# Mutating a nanobody against an AraC-type domain

The target, an AraC-type arabinose-binding/dimerisation domain from Acidobacteriota: MQFNLAHEVEQLRTEEPWQTSGRNAKTIVKYPDFRIVLTVLKANMRIQEHRTVGRISVQIIVGHVRLHVGGETFDLPQDRLLALDAALPHDVEALEDSAFLLTIAFPATH

The starting nanobody: QVQLQESGGGLVQPGGSLRLSCAASGSSISIYDMGWYRQAPGKQRELVAAILDNGIIDYADSVKGRFTISRDNAKNTVYLQMNSLKPEDTAVYYCTALNDKLYLEYWGQGTQVTVSS

The predicted pose of the binder on its target:
Amino acid sequence: MQFNLAHEVEQLRTEEPWQTSGRNAKTIVKYPDFRIVLTVLKANMRIQEHRTVGRISVQIIVGHVRLHVGGETFDLPQDRLLALDAALPHDVEALEDSAFLLTIAFPATH
Amino acid sequence: QVQLQESGGGLVQPGGSLRLSCAASGSSISIYDMGWYRQAPGKQRELVAAILDNGIIDYADSVKGRFTISRDNAKNTVYLQMNSLKPEDTAVYYCTALNDKLYLEYWGQGTQVTVSS
């Protein structure tokens, strides 16, 4: 599978959730054990603290995102990638209009 | 927000069967990937079965052919039919609901399954 991320970001920013809620997302790769989610956030929007059973990475496509992981803060500008172990609580804050890829690897069935 | 409640666990002899149920409340399960995880004492939690919101179903190799996951969106309930149970299936079984686009992940309290003679 091949995706044009710039086009996907632009498409998400034309859709109703972006216009009304300041956020939108699309699961571009979806398997039981592996996901890639593209998310767009307007400046100052937050995704509330949550945990993920899988390991994740967050890769910034455009903008600047701040992750709060436990007591630590990570500022991620464009081209920055952060990897987290499973079950770490985290939240996501956009410091400017941003787009990022969330990759999730769930525990293997083997 | 979703609340998940498992039921149907218990003590069963090897070769027996159990049917686990996971009743959801607070929101429709139709927007969630539903799953069953299990954890035996001293072991890592492992995925047993998943039924995604797009209809894809997957099983751990250790349970293929013996376990069947199903969902009933009208009853807001997910099931795990467990046949030909073995002692190594002994674990706490957890129901899960995941929406990766909304960053939502919910777990039930778990139900004990014990397979012993």
């Amino acid at each position: 599978m091949q995706f044009n991320l710039a086009h996907e970001v632009e498409q998400l920013r034309t859709e109703e959730p972006w216009q009304t809620s300041g956020r939108n997302a699309k699961t571009i790769v979806k398997y039981p054990d592996f996901r890639i989610v593209l998310t767009v956030l307007k400046a100052n929007m937050r995704i509330q603290e949550h945990r993920t059973v899988g390991r994740i990475s967050v890769q910034i496509i455009v903008g600047h995102v701040r992750l709060h992981v436990g007591g630590e803060t990570f500022d991620l500008p464009q081209d920055r990638l952060l990897a987290l172990d499973a079950a770490l609580p985290h939240d996501v804050e956009a410091l400017e209009d941003s787009a990022f890829l969330l990759t999730i690897a769930f525990p293997a069935t083997h | 927000q979703v609340q998940l409640q498992e039921s149907g666990g218990g003590l069963v002899q090897p070769g027996g069967s159990l049917r686990l149920s996971c009743a959801a409340s607070g929101s429709s399960i139709s927007i969630y990937d539903m799953g069953w995880y299990r954890q035996a004492p001293g072991k890592q939690r492992e995925l047993v079965a998943a039924i995604l919101d797009n209809g894809i179903i997957d099983y751990a190799d250790s349970v293929k052919g013996r376990f069947t996951i199903s969902r009933d969106n009208a009853k807001n309930t997910v099931y795990l039919q467990m046949n030909s149970l073995k002692p190594e299936d002994t674990a706490v079984y957890y129901c899960t609901a995941l929406n990766d686009k909304l960053y939502l992940e919910y777990w039930g309290q778990g139900t004990q399954v014990t397979v012993s003679s």

The site spans strands and loops. It includes a basic pair (target K30 and R35) near target P32, hydrophobic side chains (target V37, L102, I104 and F106), and the chain's end (target T109 and H110). Target residues are always marked as such; all others are the nanobody's.

At the start, D33 in CDR1 and D100 in CDR3 form salt bridges with the basic pair, CDR2 rests on target P32, and L98 and Y103 in CDR3 meet the hydrophobic surface. Every structure and effect described here comes from computation rather than measurement. Each design is made from, and compared with, the best one so far, called the parent.

## Design 1

What does L52->Y + N54->P + D100->E do?

Prediction: The design ranks far lower, with no reliable placement on the target. In the parent, L52 lies against target K30 and P32, while D100 bridges target K30 and R35. Glutamate keeps the charge but may be too long, though either CDR2 mutation could also be responsible.

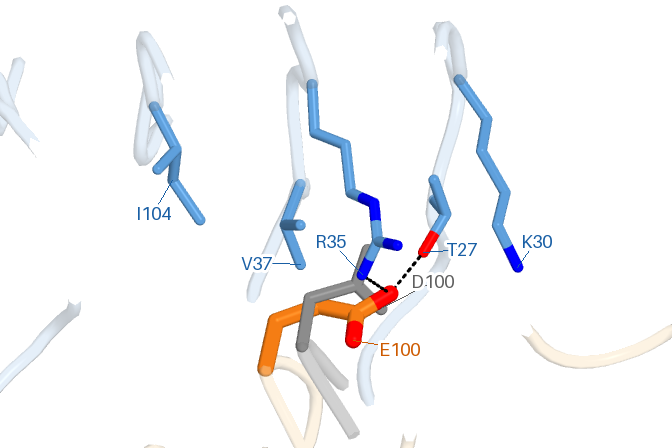
D100->E among target T27, K30, R35 and V37, with the old side chain gray, the new one orange and target residues blue. Here and below, any dashes link polar atoms that lie close in one sampled model; the discussion ignores those that don't recur across predictions.

## Design 2

How does I56->T + L98->F fare?

Prediction: Computed binding goes up, and this becomes the parent. T56 keeps the CDR2 contact with target P32. Where L98 meets target F106, F98 also reaches target I104, so the larger ring plausibly covers this hydrophobic patch better, although neither mutation is tested alone. Nearby, Y103 trades target T39 and F100 for target H90, and the nanobody's L102 backbone gains a hydrogen bond to target R23.

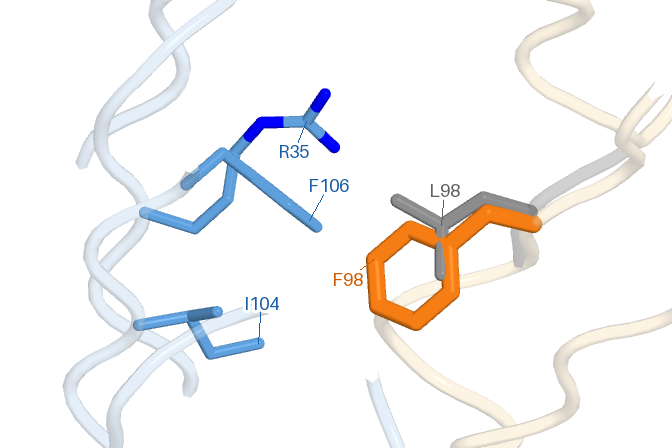
L98->F beside target R35, I104 and F106.

## Design 3

What follows from F98->D + D100->P + K101->I, all in CDR3?

Prediction: The set is predicted to be very damaging, and no credible complex emerges. Aspartate puts charge where F98 meets hydrophobic surface, proline removes the acid facing the basic pair, and isoleucine replaces a lysine lying along target A25 and K26. Any of these could contribute.

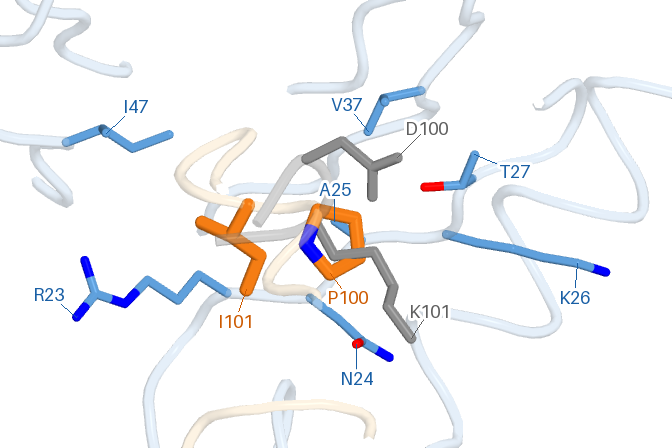
K101->I + D100->P near target A25, K26, T27 and V37.

## Design 4

Where does L52->M + D58->Q rank?

Prediction: It ranks lower. Both CDR2 positions still touch target P32, but M52 loses target K30, and Q58 loses the packing and hydrogen bond with target T109. The salt bridge from D53 to target K30 also disappears, suggesting that the longer side chains unsettle this loop.

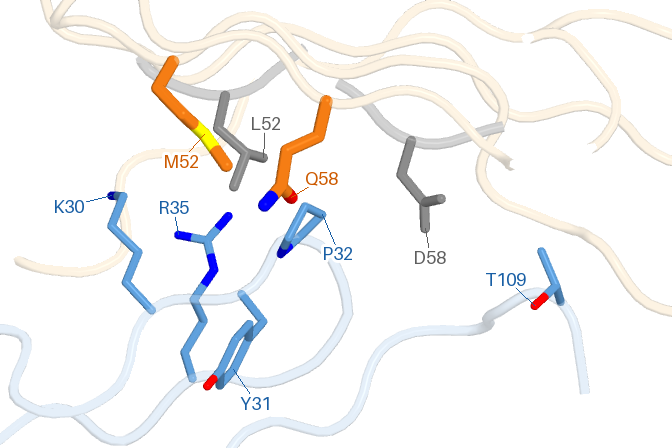
L52->M + D58->Q with target K30, P32 and T109.

## Design 5

What is the effect of D58->G + Y59->T + L104->S?

Prediction: The mutations are predicted to be tolerated, with about the same rank, and the parent stays. G58 gives up the hydrogen bond to target T109, while T59 gains a backbone hydrogen bond with target H110, so losses and gains may cancel. In CDR3, L104 has no lasting contact and S104 only grazes target H50.

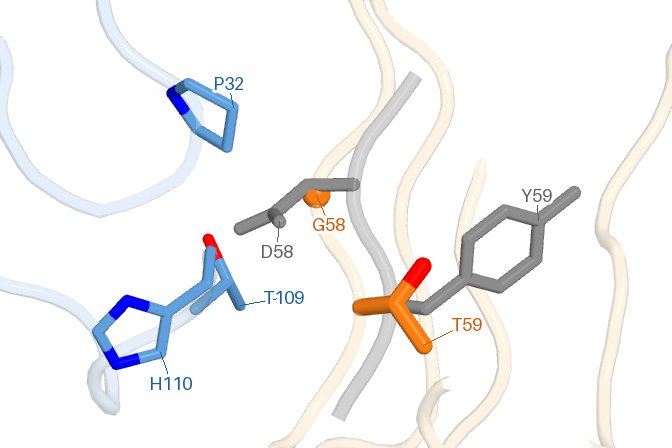
D58->G + Y59->T beside target P32, T109 and H110.

## Design 6

How does F98->L + D100->P compare with the parent?

Prediction: Computed binding drops sharply, leaving no dependable pose. Leucine is compatible with docking in the starting nanobody, so suspicion falls mainly on proline. It cannot reproduce D100's salt bridges or its hydrogen bond to target T27, and it constrains the CDR3 backbone.

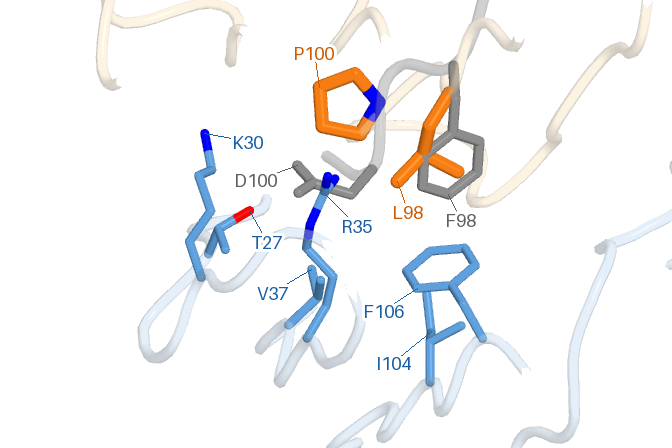
D100->P + F98->L with target T27, K30, R35, I104 and F106.

## Design 7

What happens with T56->P + F98->Y + L104->D?

Prediction: This design is predicted to bind much more weakly. P56 leaves target P32, Y98 keeps target F106 but loses target I104, and position 104 still has no stable partner. D100 also loses its bridge to target K30, and Y103 its hold on target H90. Such scattered losses suggest shifted loops.

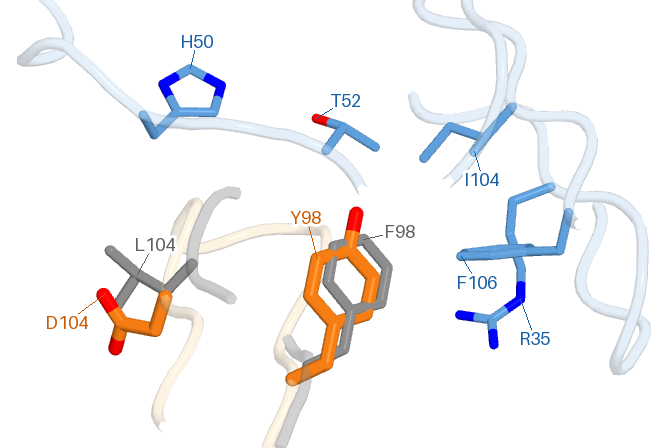
F98->Y + L104->D near target H50, T52, I104 and F106.

## Design 8

What comes of D33->N + L52->I?

Prediction: The pair is predicted to weaken binding greatly, and the nanobody's placement becomes uncertain. Asparagine has aspartate's size but lacks the charge for D33's salt bridges to target K30 and R35. That is a likely cause, though isoleucine's different branching could also disturb packing against target K30 and P32.

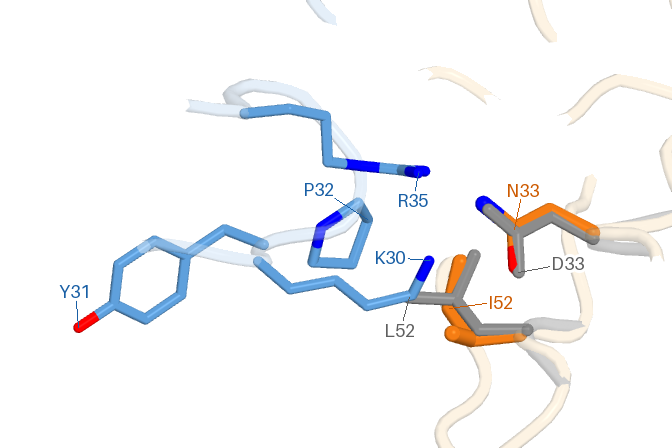
L52->I + D33->N, laid onto the parent's pose, with target K30, P32 and R35.

## Design 9

What does D58->S + Y59->N + L102->W do?

Prediction: It is predicted to strengthen binding, and all three mutations pass into the new parent. W102 keeps the backbone hydrogen bond to target R23 and adds packing against target P17, R23 and N24, plausibly because its broad ring reaches surface that leucine cannot. S58 retains the hydrogen bond to target T109, and N59 gains a backbone one with target H110. That bond also appears in design 5 without a net gain, which hints at the tryptophan without isolating it.

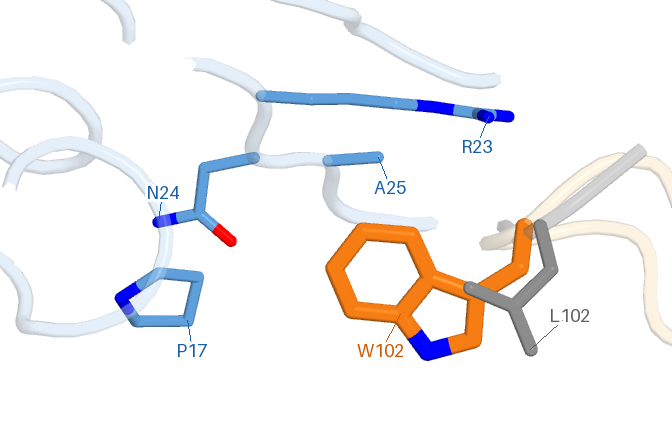
L102->W beside target P17, R23, N24 and A25.

## Design 10

How does I57->V + D100->G + Y103->H fare?

Prediction: It ranks far lower and yields no trustworthy complex. I57 only brushes target H110, so the CDR3 mutations are likelier causes. Glycine strips away D100's charge and packing, while histidine shortens the side chain that hydrogen-bonds to target H90.

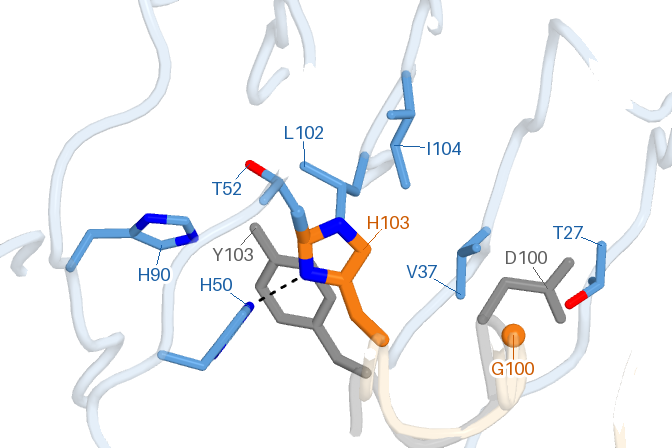
Y103->H + D100->G with target T27, V37, H50, H90 and L102.

## Design 11

What follows from F98->M + Y103->L?

Prediction: Computed binding goes down. M98 touches target V53 instead of target I104 and F106. L103 packs against target I47, H50 and L102 but has no hydroxyl for target H90. Both replacements are hydrophobic, so shape and hydrogen bonding seem to matter here as well.

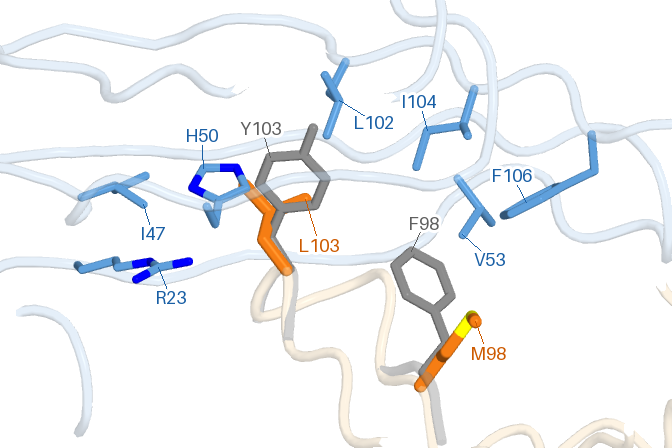
Y103->L + F98->M among target I47, H50, V53, L102, I104 and F106.

## Design 12

Where does D100->W + W102->N rank?

Prediction: Far lower, with no convincing docked arrangement. A bulky neutral ring replaces the small acid facing target K30 and R35, and a small amide replaces the ring covering target P17, R23 and N24. Charge pairing and packing probably both suffer.

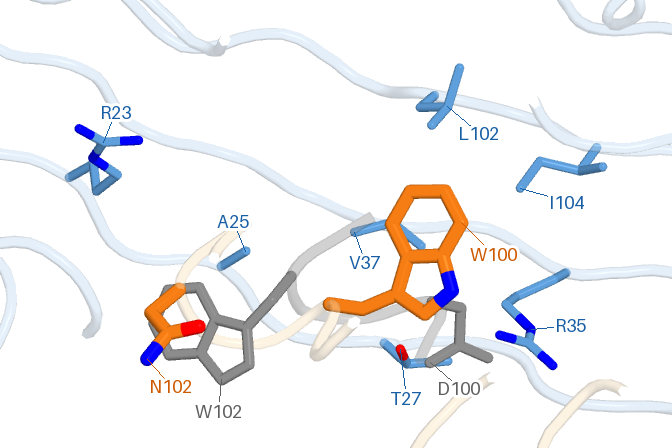
D100->W + W102->N near target R23, A25, T27, R35 and V37.

## Design 13

What is the effect of D100->L + Y103->F?

Prediction: The pair is predicted to be severely damaging, and the pose is unresolved. Both mutations roughly preserve shape while removing polar groups. The parent uses those groups to engage target T27, K30, R35 and H90, so shape alone appears insufficient.

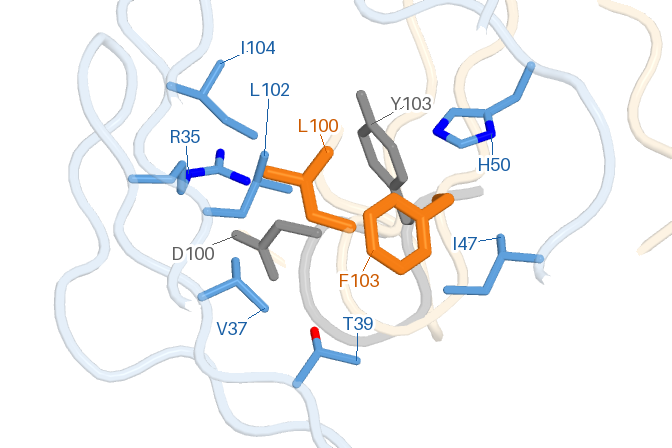
Y103->F + D100->L with target R35, V37, I47, H50 and L102.

## Design 14

What happens with W102->L + Y103->F?

Prediction: The design is predicted to bind far more weakly. The nanobody's L102 only skims target R23, losing tryptophan's packing. F103 keeps target L102 but exchanges target H50 and H90 for target I47 and F100. With D100 unchanged, this suggests that the large ring at 102, the hydroxyl at 103, or both matter in their own right.

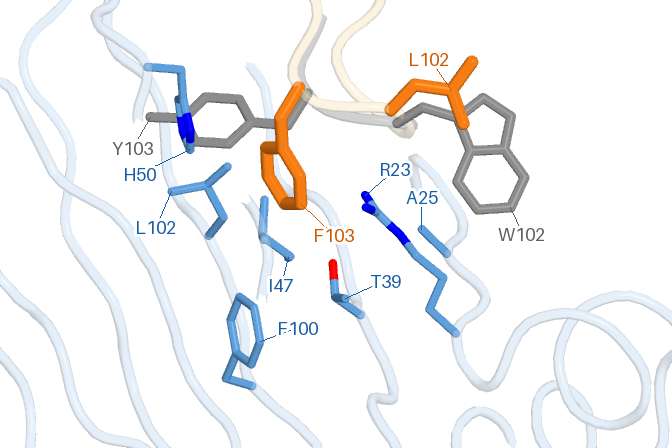
Y103->F + W102->L beside target R23, I47, H50, F100 and L102.

## Design 15

How does D33->Y + D100->Q compare with the parent?

Prediction: Computed binding falls steeply, and no reliable pose remains. Each aspartate pairs with both target K30 and R35 in the parent. Tyrosine and glutamine can hydrogen-bond but are neutral, which probably leaves the basic pair poorly compensated.

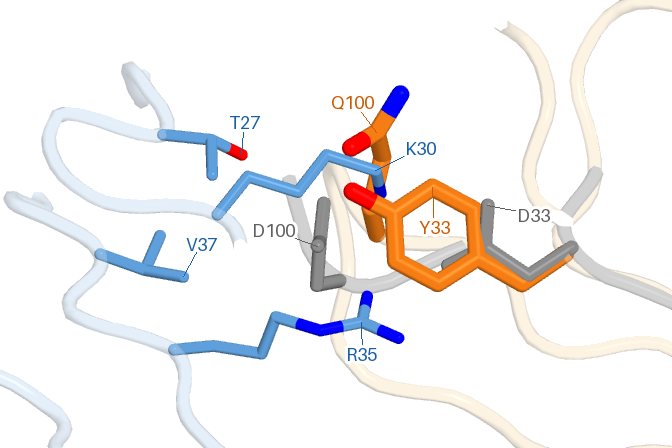
D100->Q + D33->Y, laid onto the parent's pose, with target T27, K30, R35 and V37.

## Design 16

What comes of T56->I + S58->T + Y103->H?

Prediction: The design ranks much lower. I56 and T58 still meet target P32, but the hydrogen bond to target T109 is gone. H103 bonds to target H50 instead of target H90 and leaves target L102, while F98 slips off target I104. Histidine may be too short to stand in for tyrosine, though the CDR2 mutations could share the blame.

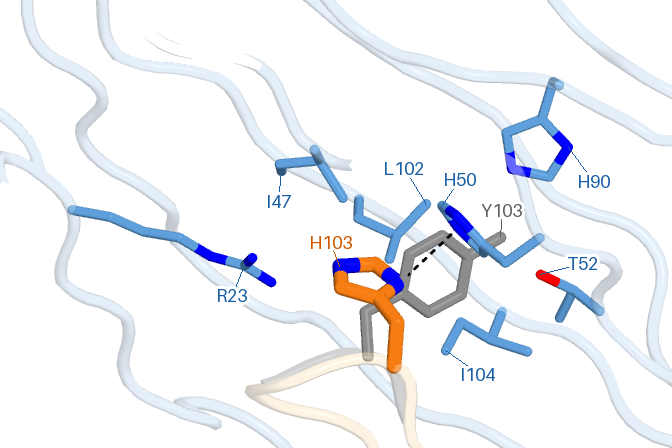
Y103->H among target I47, H50, H90 and L102.

## Design 17

What does N59->Y + D100->Y do?

Prediction: It is predicted to weaken binding drastically, with no settled placement. N59 bonds through its backbone to target H110, but earlier parents dock with tyrosine there. The likelier problem is Y100, a large neutral ring where aspartate meets the basic pair.

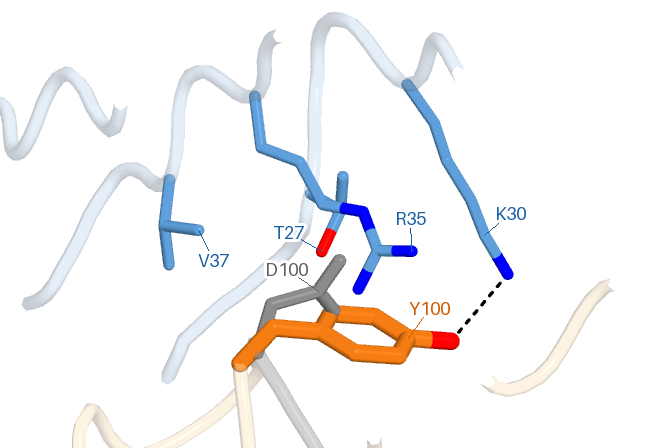
D100->Y beside target T27, K30, R35 and V37.

## Design 18

How does L52->E + F98->W + Y103->G fare?

Prediction: It ranks far lower and gives no dependable complex. Glycine removes the ring that meets target H50, H90 and L102. Tryptophan may crowd target I104 and F106, and glutamate may suit target P32 poorly despite the nearby lysine. Without a pose, contacts cannot separate these possibilities.

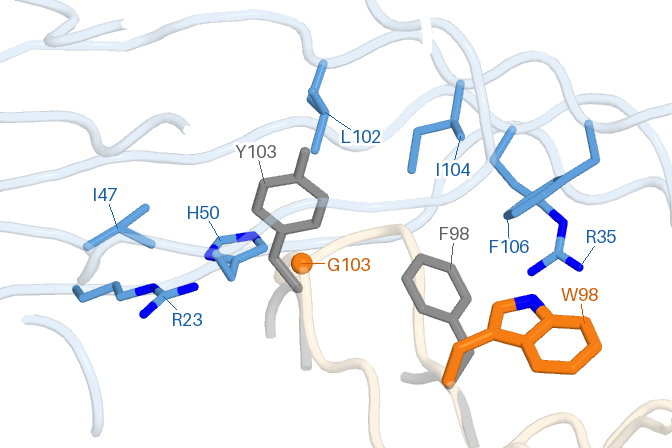
Y103->G + F98->W, laid onto the parent's pose, with target H50, L102, I104 and F106.

## The best design

Design 9 is the best overall, ranking far higher than the start, with a confidently predicted interface. It carries I56->T + L98->F from design 2 and its own D58->S + Y59->N + L102->W.

Its sequence: QVQLQESGGGLVQPGGSLRLSCAASGSSISIYDMGWYRQAPGKQRELVAAILDNGTISNADSVKGRFTISRDNAKNTVYLQMNSLKPEDTAVYYCTAFNDKWYLEYWGQGTQVTVSS

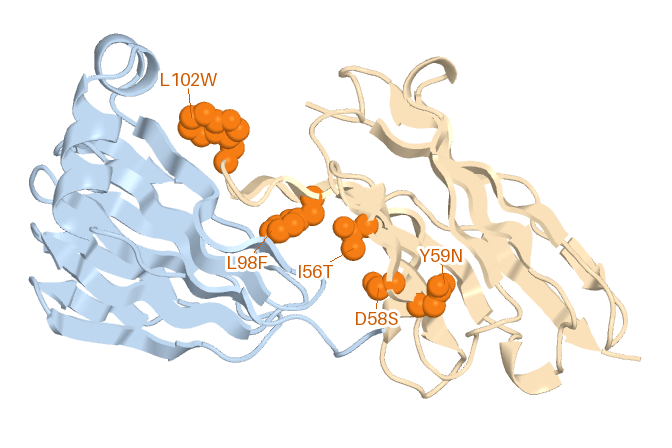
The whole final complex, with the target pale blue, the nanobody pale orange and side chains that differ from the start as orange spheres.

## What this target wants from a binder

The predictions favor aspartates at nanobody positions 33 and 100, facing target K30 and R35. Every design that replaces either loses a reliable pose, even with glutamate at 100, although each also carries other mutations.

They also favor three aromatic side chains in CDR3: F98 against target I104 and F106, W102 across target P17, R23 and N24, and Y103 against target H50 and L102, with a hydrogen bond to target H90. In CDR2, they favor leucine at 52 against target K30 and P32. Positions 56, 58 and 59 appear more permissive, and small polar residues serve there in the best design.

The changes to avoid, as far as these combined mutations show, are neutralizing the two acids, shrinking the aromatic side chains or removing Y103's hydroxyl, and putting proline at 54, 56 or 100.